Interviewer: The target is a DUF192 domain-containing protein from Alteromonadaceae, with this sequence: MRWILIFCGFGLATMAMADEALFGRVQVSVADKQLELELAQSFEARARGLMHREALCADCGMLFEYTEPRVVSMWMKNTLIPLDVAFVDKQGRILVIKQMQPHDLTPVDSERLASYAWEMNQGWFAKHGVKAGDRVVFKPLD

The starting design is a 69-residue minibinder: MTEERLKELFEKFKNMTPEEIEEYIKSKGYDVSEVKGFLEMLKSAAKQGYFSEDALERIVYWVVEEEEQ

This is the structural model for those sequences.
């Protein structure tokens, strides 16, 4: 990778590194559990989300971050994996957890002002005893 | 698809009513029923006197995807 960055004639290599940075990484802590997830912060990253993913590891997922609190909504367009979503307020409180089915275009929303949406494989929250009212901590990883 | 194109179309639609956005989509020959849920969210917010940035972001991304087909 170093030689790709050094040469002026390799602008494509620079663009490839920019593409790799579309999603960040974030540490999520709840109760005695700690996970590392993908982080969607930009317009494009948040809107793409987990579209086109064929599989997601058991403890993998995505955190969607919004600069200002809003009623956040999700849909499952081009999304092949069954997911659950936890909507989280700015203070890190899980507001509600909702189920989402592959390809379903019906919006699913936070109902209240949220600053995050946290997506996992369907069933993950229930399996690990994570529920509405629980407090979570997010730490971006650089 | 680029962040620049998404923001450009977002700013365009932000200055339109939900009904004008719906007509724009139809005029392009796209299947407006795919974004019906988000269009209804925009219309509902407008009746309550506010703007749903979230619903618009979803519609914008969808339109840009349709442009690229």
């Amino acid at each position: 990778m170093r030689w790709i960055l050094i040469f002026c004639g390799f602008g494509l290599a620079t663009m490839a590194m920019a593409d790799e940075a579309l999603f960040g990484r974030v540490q999520v802590s709840v109760a005695d559990k700690q996970l590392e997830l993908e982080l969607a912060q930009s317009f494009e990253a948040r809107a793409r989300g987990l579209m086109h993913r064929e599989a997601l590891c058991a403890d993998c997922g995505m955190l969607f971050e919004y600069t200002e609190p809003r009623v956040v909504s999700m849909w499952m367009k081009n999304t092949l994996i069954p997911l659950d979503v936890a909507f989280v307020d700015k203070q890190g409180r899980i507001l509600v957890i909702k189920q989402m089915q592959p390809h379903d275009l019906t919006p699913v929303d936070s109902e209240r002002l949220a600053s995050y949406a946290w997506e996992m494989n369907q069933g993950w929250f229930a399996k690990h005893g994570v529920k509405a009212g629980d407090r979570v901590v997010f730490k971006p990883l650089d | 698809m680029t962040e620049e194109r998404l923001k450009e179309l977002f700013e365009k639609f932000k200055n339109m009513t939900p009904e004008e956005i719906e007509e724009y989509i139809k005029s392009k020959g796209y299947d407006v029923s795919e974004v019906k849920g988000f269009l209804e969210m925009l219309k509902s917010a407008a009746k309550q006197g506010y703007f749903s940035e979230d619903a618009l972001e979803r519609i914008v991304y969808w339109v840009v995807e349709e442009e690229e087909q």

Where do they meet?

Designer: The site includes a target helix carrying Phe43, Glu44, Arg46 and Ala47, a loop stretch from Arg70 to Asn78, and another around Leu105 and Pro107. The binder faces it with helices 1, 3 and 4. Every structure and effect on binding here is computed, not measured in an experiment.

Interviewer: Take the binder's Leu6 to Tyr, in helix 1.

Designer: The swap is predicted to be damaging. Leucine rests against the target's Phe43 and Glu44, while tyrosine keeps only Phe43. The binder's Glu3 also loses its hydrogen bonds to their backbone, so the larger ring may push this end of the helix away.

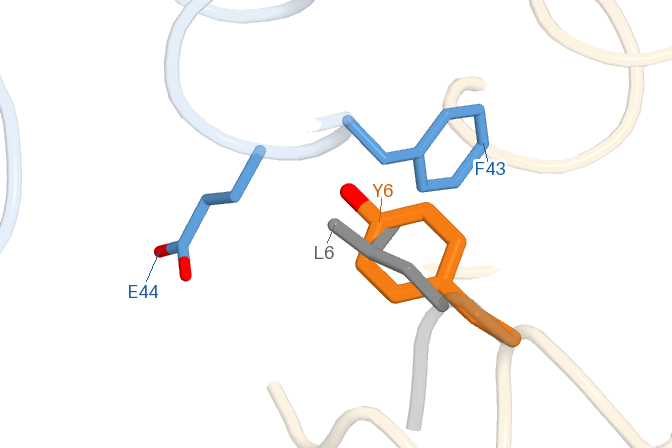
Leu6 to Tyr beside Phe43 and Glu44, with the old side chain gray, the new one orange and target residues blue. Dashes in these pictures mark polar contacts in a single prediction; only those that persist from model to model count as bonds in the text.

Interviewer: What about Phe38 to Gly, in helix 3?

Designer: Computed binding goes down sharply. Phenylalanine lies against the target's Trp75 and Pro107, which glycine hardly reaches. Losing that nonpolar surface probably costs most, though glycine can also loosen a helix.

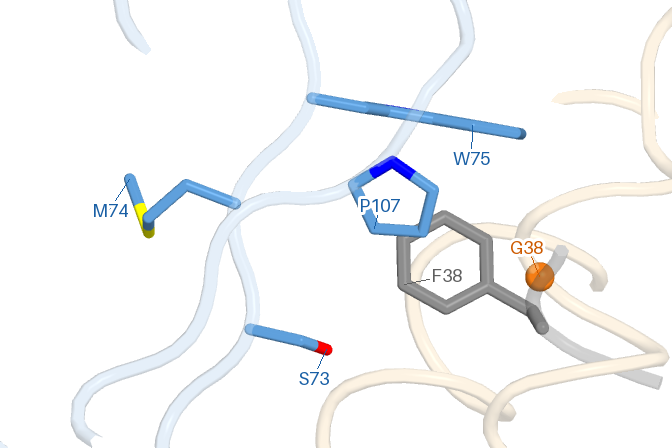
Phe38 to Gly, with the target's Ser73, Met74, Trp75 and Pro107.

Interviewer: And Phe10 to Asn, in helix 1?

Designer: That variant comes out far behind in the prediction. Both side chains touch the target's Phe43, but a small polar amide is presumably a poor partner for an aromatic ring. The binder's Glu3 loses touch with that ring too.

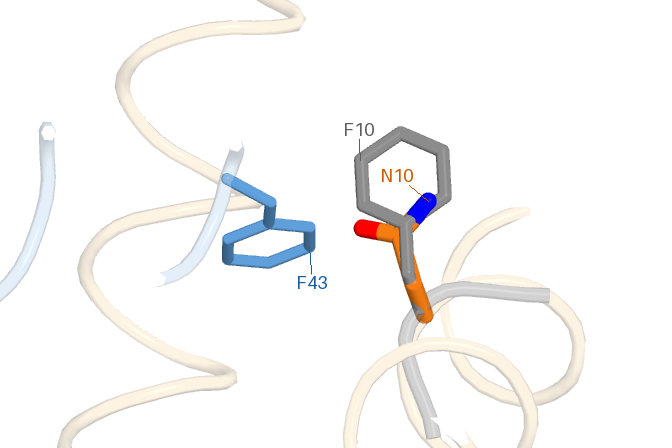
Phe10 to Asn, next to the target's Phe43.

Interviewer: How does Glu34 to Lys fare, in helix 3?

Designer: It is predicted to destabilize the complex greatly. Contact with the target's Leu105 stays, but the salt bridge to its Lys77 goes, and like charges may now repel. The binder's Glu65 pairs with Lys77 instead, without rescuing the variant.

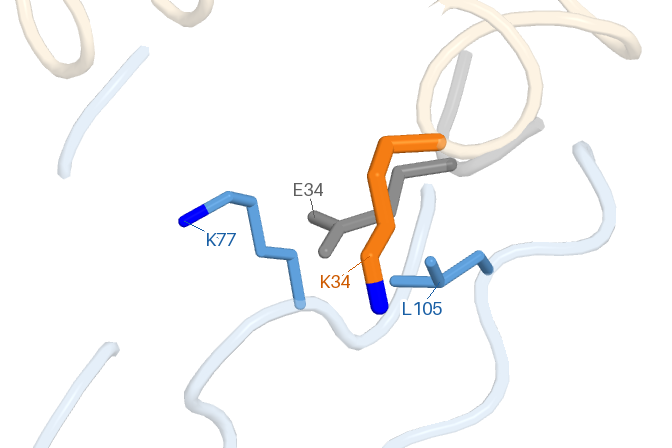
Glu34 to Lys, near the target's Lys77 and Leu105.

Interviewer: In helix 4, Glu57 to Trp?

Designer: Computed binding drops a long way. Glutamate touches the target's Phe43 and forms salt bridges with its Arg46 and Arg70. Tryptophan keeps only Phe43, likely leaving those arginines short of a counter-charge.

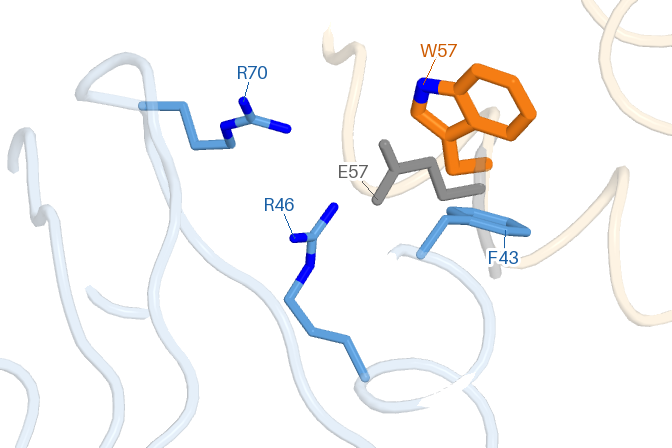
Glu57 to Trp, with the target's Phe43, Arg46 and Arg70.

Interviewer: What happens with Met41 to Pro, in helix 3?

Designer: It comes out behind in the prediction. Methionine reaches the target's Ser73 and Pro107, whereas proline makes no lasting contact. Proline may distort the helix as well, which would fit the binder's Val35 losing the target's Trp75.

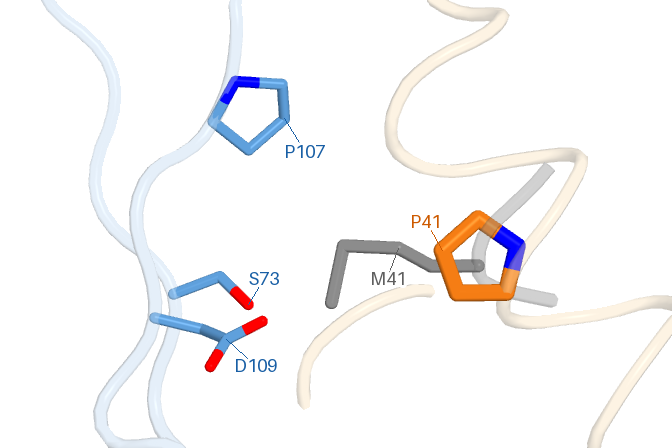
Met41 to Pro, with the target's Ser73, Pro107 and Asp109.

Interviewer: And Glu34 to Asp?

Designer: The swap is predicted to be very damaging. Aspartate keeps the charge and still touches the target's Leu105, but the salt bridge with Lys77 disappears. The shorter side chain apparently cannot carry its charge far enough.

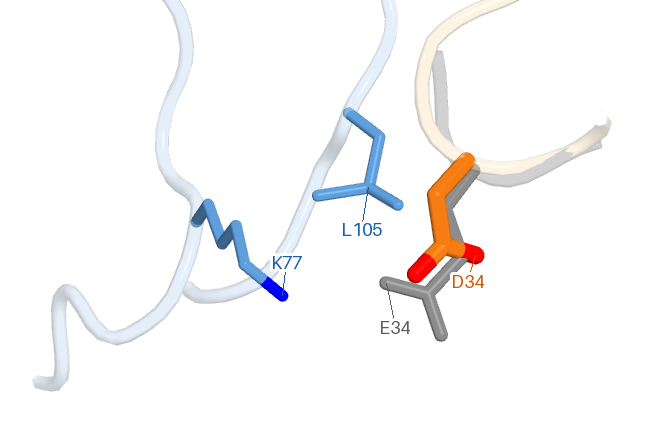
Glu34 to Asp, near the target's Lys77 and Leu105.

Interviewer: What does Asp54 to Ser do, in helix 4?

Designer: It is predicted to be advantageous, and this variant becomes the incumbent. Serine gives up aspartate's salt bridge with the target's Arg70, but still touches Val72 and hydrogen bonds to Ser73's backbone and side chain. The binder's Ala55 gains a backbone hydrogen bond to Ser73, and its Met41 now reaches the target's Asp109. A small, neutral residue may let the loop settle closer, while the binder's Glu53 and Glu57 still pair with Arg70.

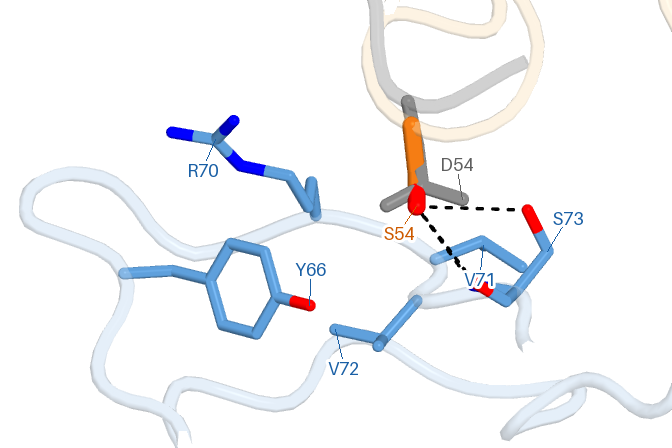
Asp54 to Ser, with the target's Tyr66 and Arg70 through Ser73.

Interviewer: With Ser54 in place, how about Trp62 to Gly, in the same helix?

Designer: That comes out far behind in the prediction. Tryptophan lies against the target's Trp75 and Lys77, and with glycine the binder cannot be placed reliably at all. This suggests the large ring anchors the interface.

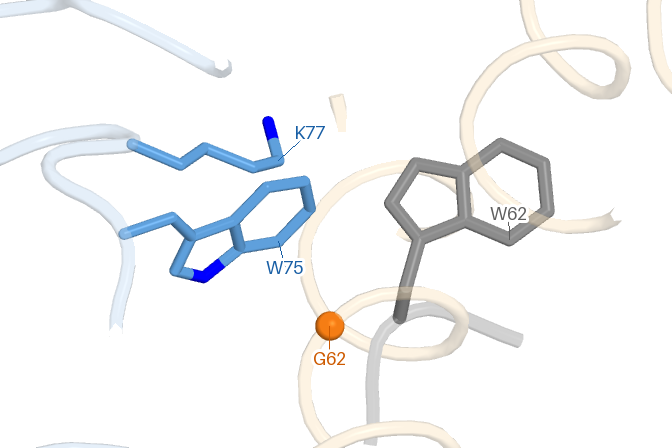
Trp62 to Gly, laid onto the earlier design's pose, with the target's Trp75 and Lys77.

Interviewer: And Met41 to Leu?

Designer: Computed binding goes down. Methionine spans the target's Ser73, Pro107 and Asp109, but leucine touches only Pro107. The binder's Ser54 and Ala55 also lose hydrogen bonds to Ser73. A branched chain seems to fit less well than a long, flexible one.

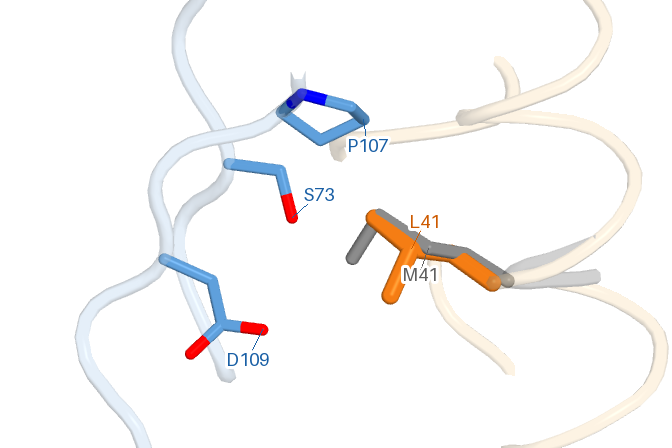
Met41 to Leu, with the target's Ser73, Pro107 and Asp109.

Interviewer: How does Phe38 to His compare with the incumbent?

Designer: It is predicted to destabilize the complex. Histidine keeps the target's Trp75 and Pro107 and adds a hydrogen bond to Ser73, but the binder's Ser54 and Ala55 lose hydrogen bonds to that serine. The smaller, polar ring may compete for Ser73 while covering the nonpolar patch less well.

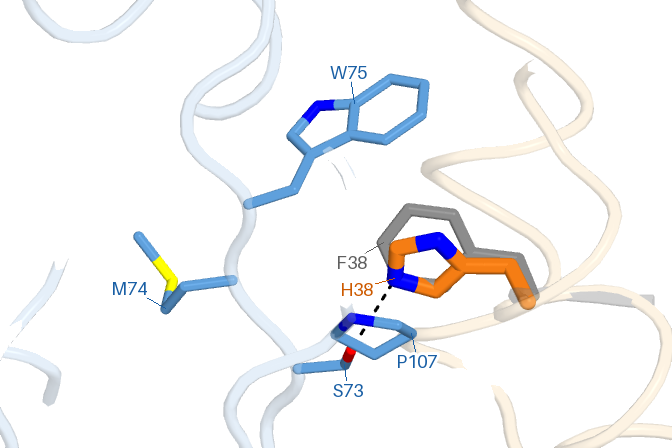
Phe38 to His, with the target's Ser73, Met74, Trp75 and Pro107.

Interviewer: What about Trp62 to Glu?

Designer: The swap is predicted to be severely damaging, and no trustworthy arrangement of the complex emerges. An acid might seem a match for the target's Lys77, but it probably cannot replace the broad ring against Trp75.

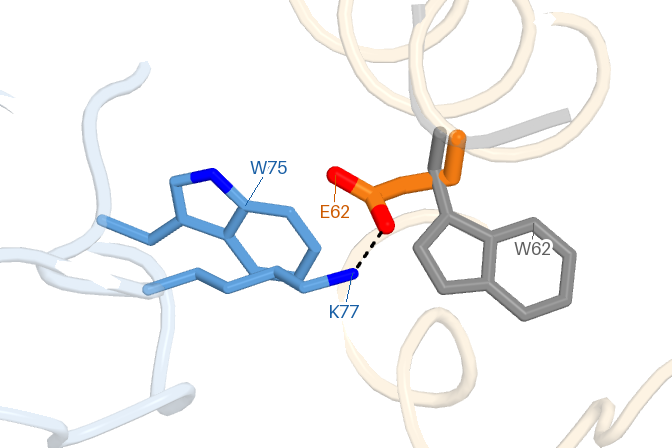
Trp62 to Glu, with the target's Trp75 and Lys77.

Interviewer: And Tyr61 to Ala, also in helix 4?

Designer: This is predicted to stabilize the complex, so Ala61 joins Ser54 in the incumbent. Tyrosine touches the target's Ala47, Arg48 and Met51 and hydrogen bonds to Arg48, while alanine only grazes Phe43 and Ala47. Elsewhere, the binder's Glu65 gains a hydrogen bond to the target's Asn78, though Ala55 loses one to Ser73 and Arg58 one to Ala47. The contacts don't clearly explain the gain. Perhaps the ring crowds the site, or alanine steadies the helix.

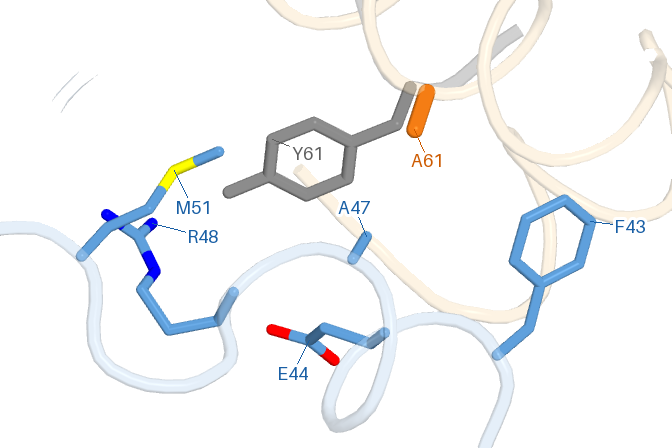
Tyr61 to Ala, with the target's Phe43, Glu44, Ala47, Arg48 and Met51.

Interviewer: On that background, what does Met41 to Leu do?

Designer: Computed binding falls steeply. Leucine now holds none of methionine's contacts with the target's Ser73, Pro107 and Asp109, and the binder's Ser54 again loses a hydrogen bond to Ser73. The cost of a swap seems to depend on the surrounding design.

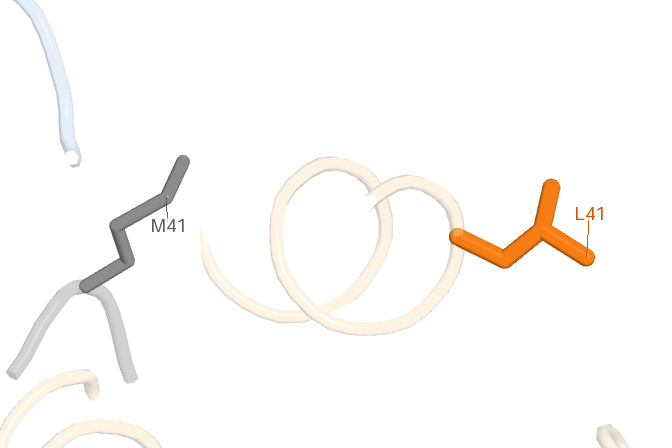
Met41 to Leu, with the old binder laid onto the new pose and no target residue close enough to draw.

Interviewer: How about Glu34 to Ile?

Designer: It is predicted to be tolerated, about level with the incumbent, which keeps Glu34. Isoleucine trades the salt bridge and the target's Leu105 for packing against Trp75 and Lys77, while the binder's Glu65 pairs with that lysine. So the bridge from position 34 looks replaceable, given nonpolar contact with Trp75 that neither lysine nor aspartate supplies.

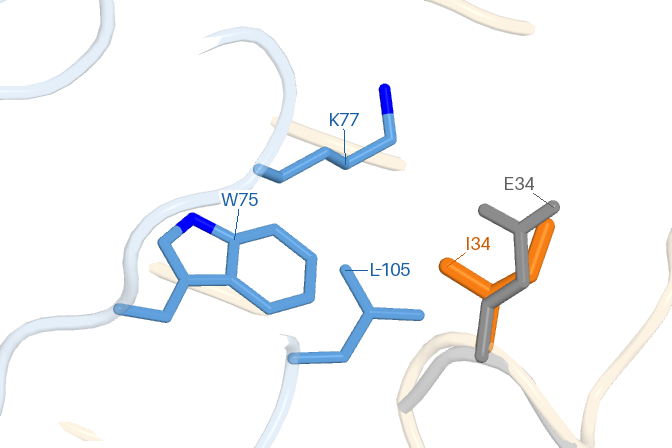
Glu34 to Ile, with the target's Trp75, Lys77 and Leu105.

Interviewer: And Trp62 to Gly, now alongside Ala61?

Designer: It is predicted to destabilize the complex heavily here too. Without the ring against the target's Trp75 and Lys77, the binder's position is again uncertain.

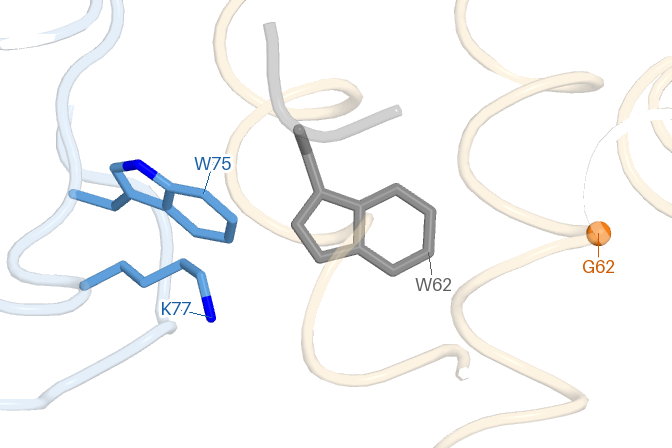
Trp62 to Gly, overlaid on the earlier design's pose, beside the target's Trp75 and Lys77.

Interviewer: What of Arg5 to Glu, in helix 1?

Designer: The variant comes out well behind in the prediction, by a large margin. Neither residue has a persistent target contact, and only the hydrogen bond from the binder's Glu65 to the target's Asn78 is lost, which hardly explains it. Reversing the charge might unsettle an already acidic helix.

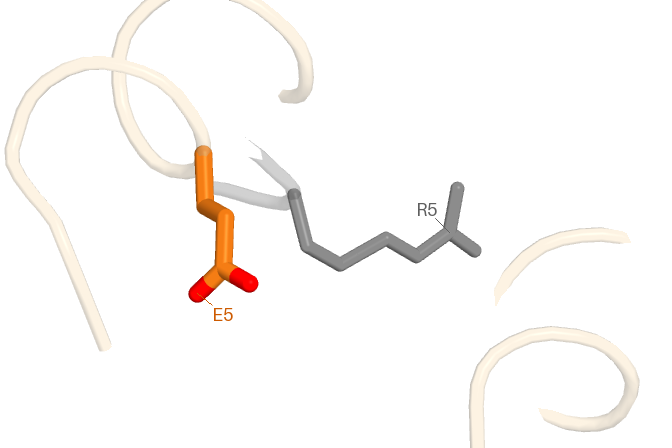
Arg5 to Glu, with the old binder laid onto the new pose and no target residue near enough to show.

Interviewer: And Glu57 to Met?

Designer: Computed binding goes down drastically, and the binder has no dependable placement. Methionine cannot reproduce glutamate's salt bridges with the target's Arg46 and Arg70. Together with the tryptophan variant, that points to charge as what matters here.

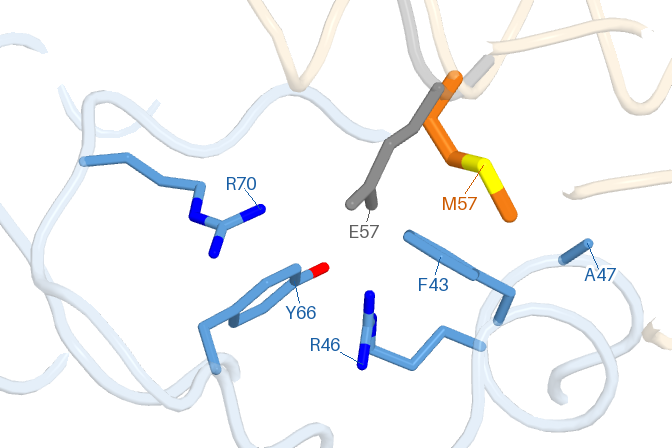
Glu57 to Met, with the target's Phe43, Arg46, Ala47, Tyr66 and Arg70.

Interviewer: How does Phe38 to Ile fare?

Designer: It is predicted to be highly damaging. Isoleucine still touches the target's Trp75 and Pro107, so the contacts alone don't show why. Since histidine costs less than glycine or isoleucine, albeit on different backgrounds, a flat ring may be the shape that fits.

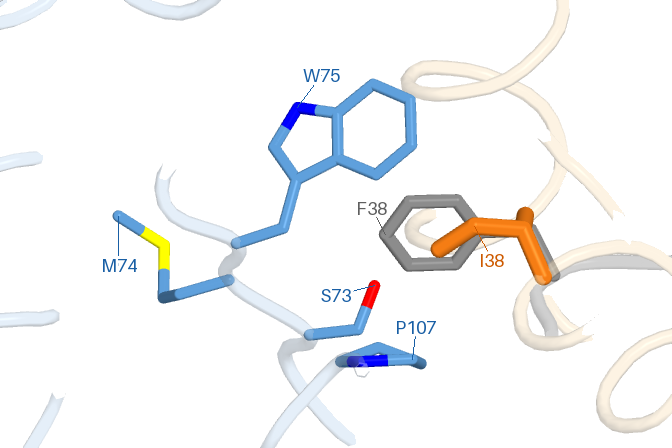
Phe38 to Ile, with the target's Ser73, Met74, Trp75 and Pro107.

Interviewer: Which design is best overall?

Designer: The one carrying Asp54 to Ser and Tyr61 to Ala. It comes out far ahead of the start in the prediction, and its interface is modelled with confidence. Its sequence is: MTEERLKELFEKFKNMTPEEIEEYIKSKGYDVSEVKGFLEMLKSAAKQGYFSESALERIVAWVVEEEEQ

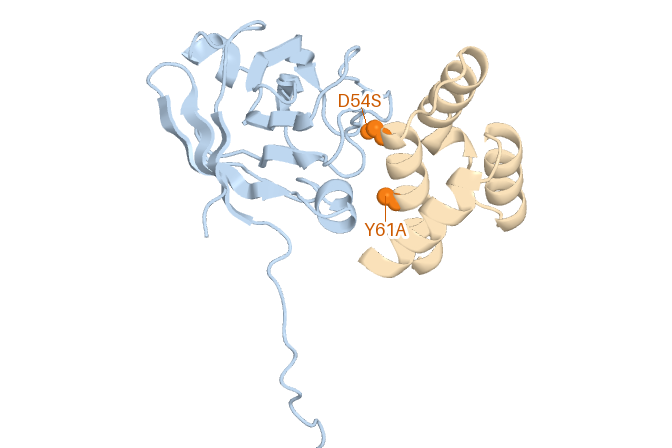
The whole final complex, with the target pale blue, the binder pale orange and the changed side chains, Ser54 and Ala61, as orange spheres.

Interviewer: So what does this target want from a binder?

Designer: The predictions favor aromatic cover on its nonpolar patches: the binder's Trp62 against the target's Trp75 and Lys77, Phe38 against Trp75 and Pro107, and Phe10 against Phe43, with leucine at binder position 6. They favor a flexible methionine at 41 and glutamate at 57, where it meets the target's Arg46 and Arg70. Position 34 takes a glutamate that reaches the target's Lys77, or an isoleucine that packs beside it. Smaller residues do better at 54, where serine hydrogen bonds to the target's Ser73, and at 61, where alanine suffices.

The predictions argue against replacing the rings at 10, 38 and 62, removing the charge at 57, or putting tyrosine at 6, lysine or aspartate at 34, or proline or leucine at 41. They also disfavor reversing the charge of the binder's Arg5, even though it makes no lasting contact with the target.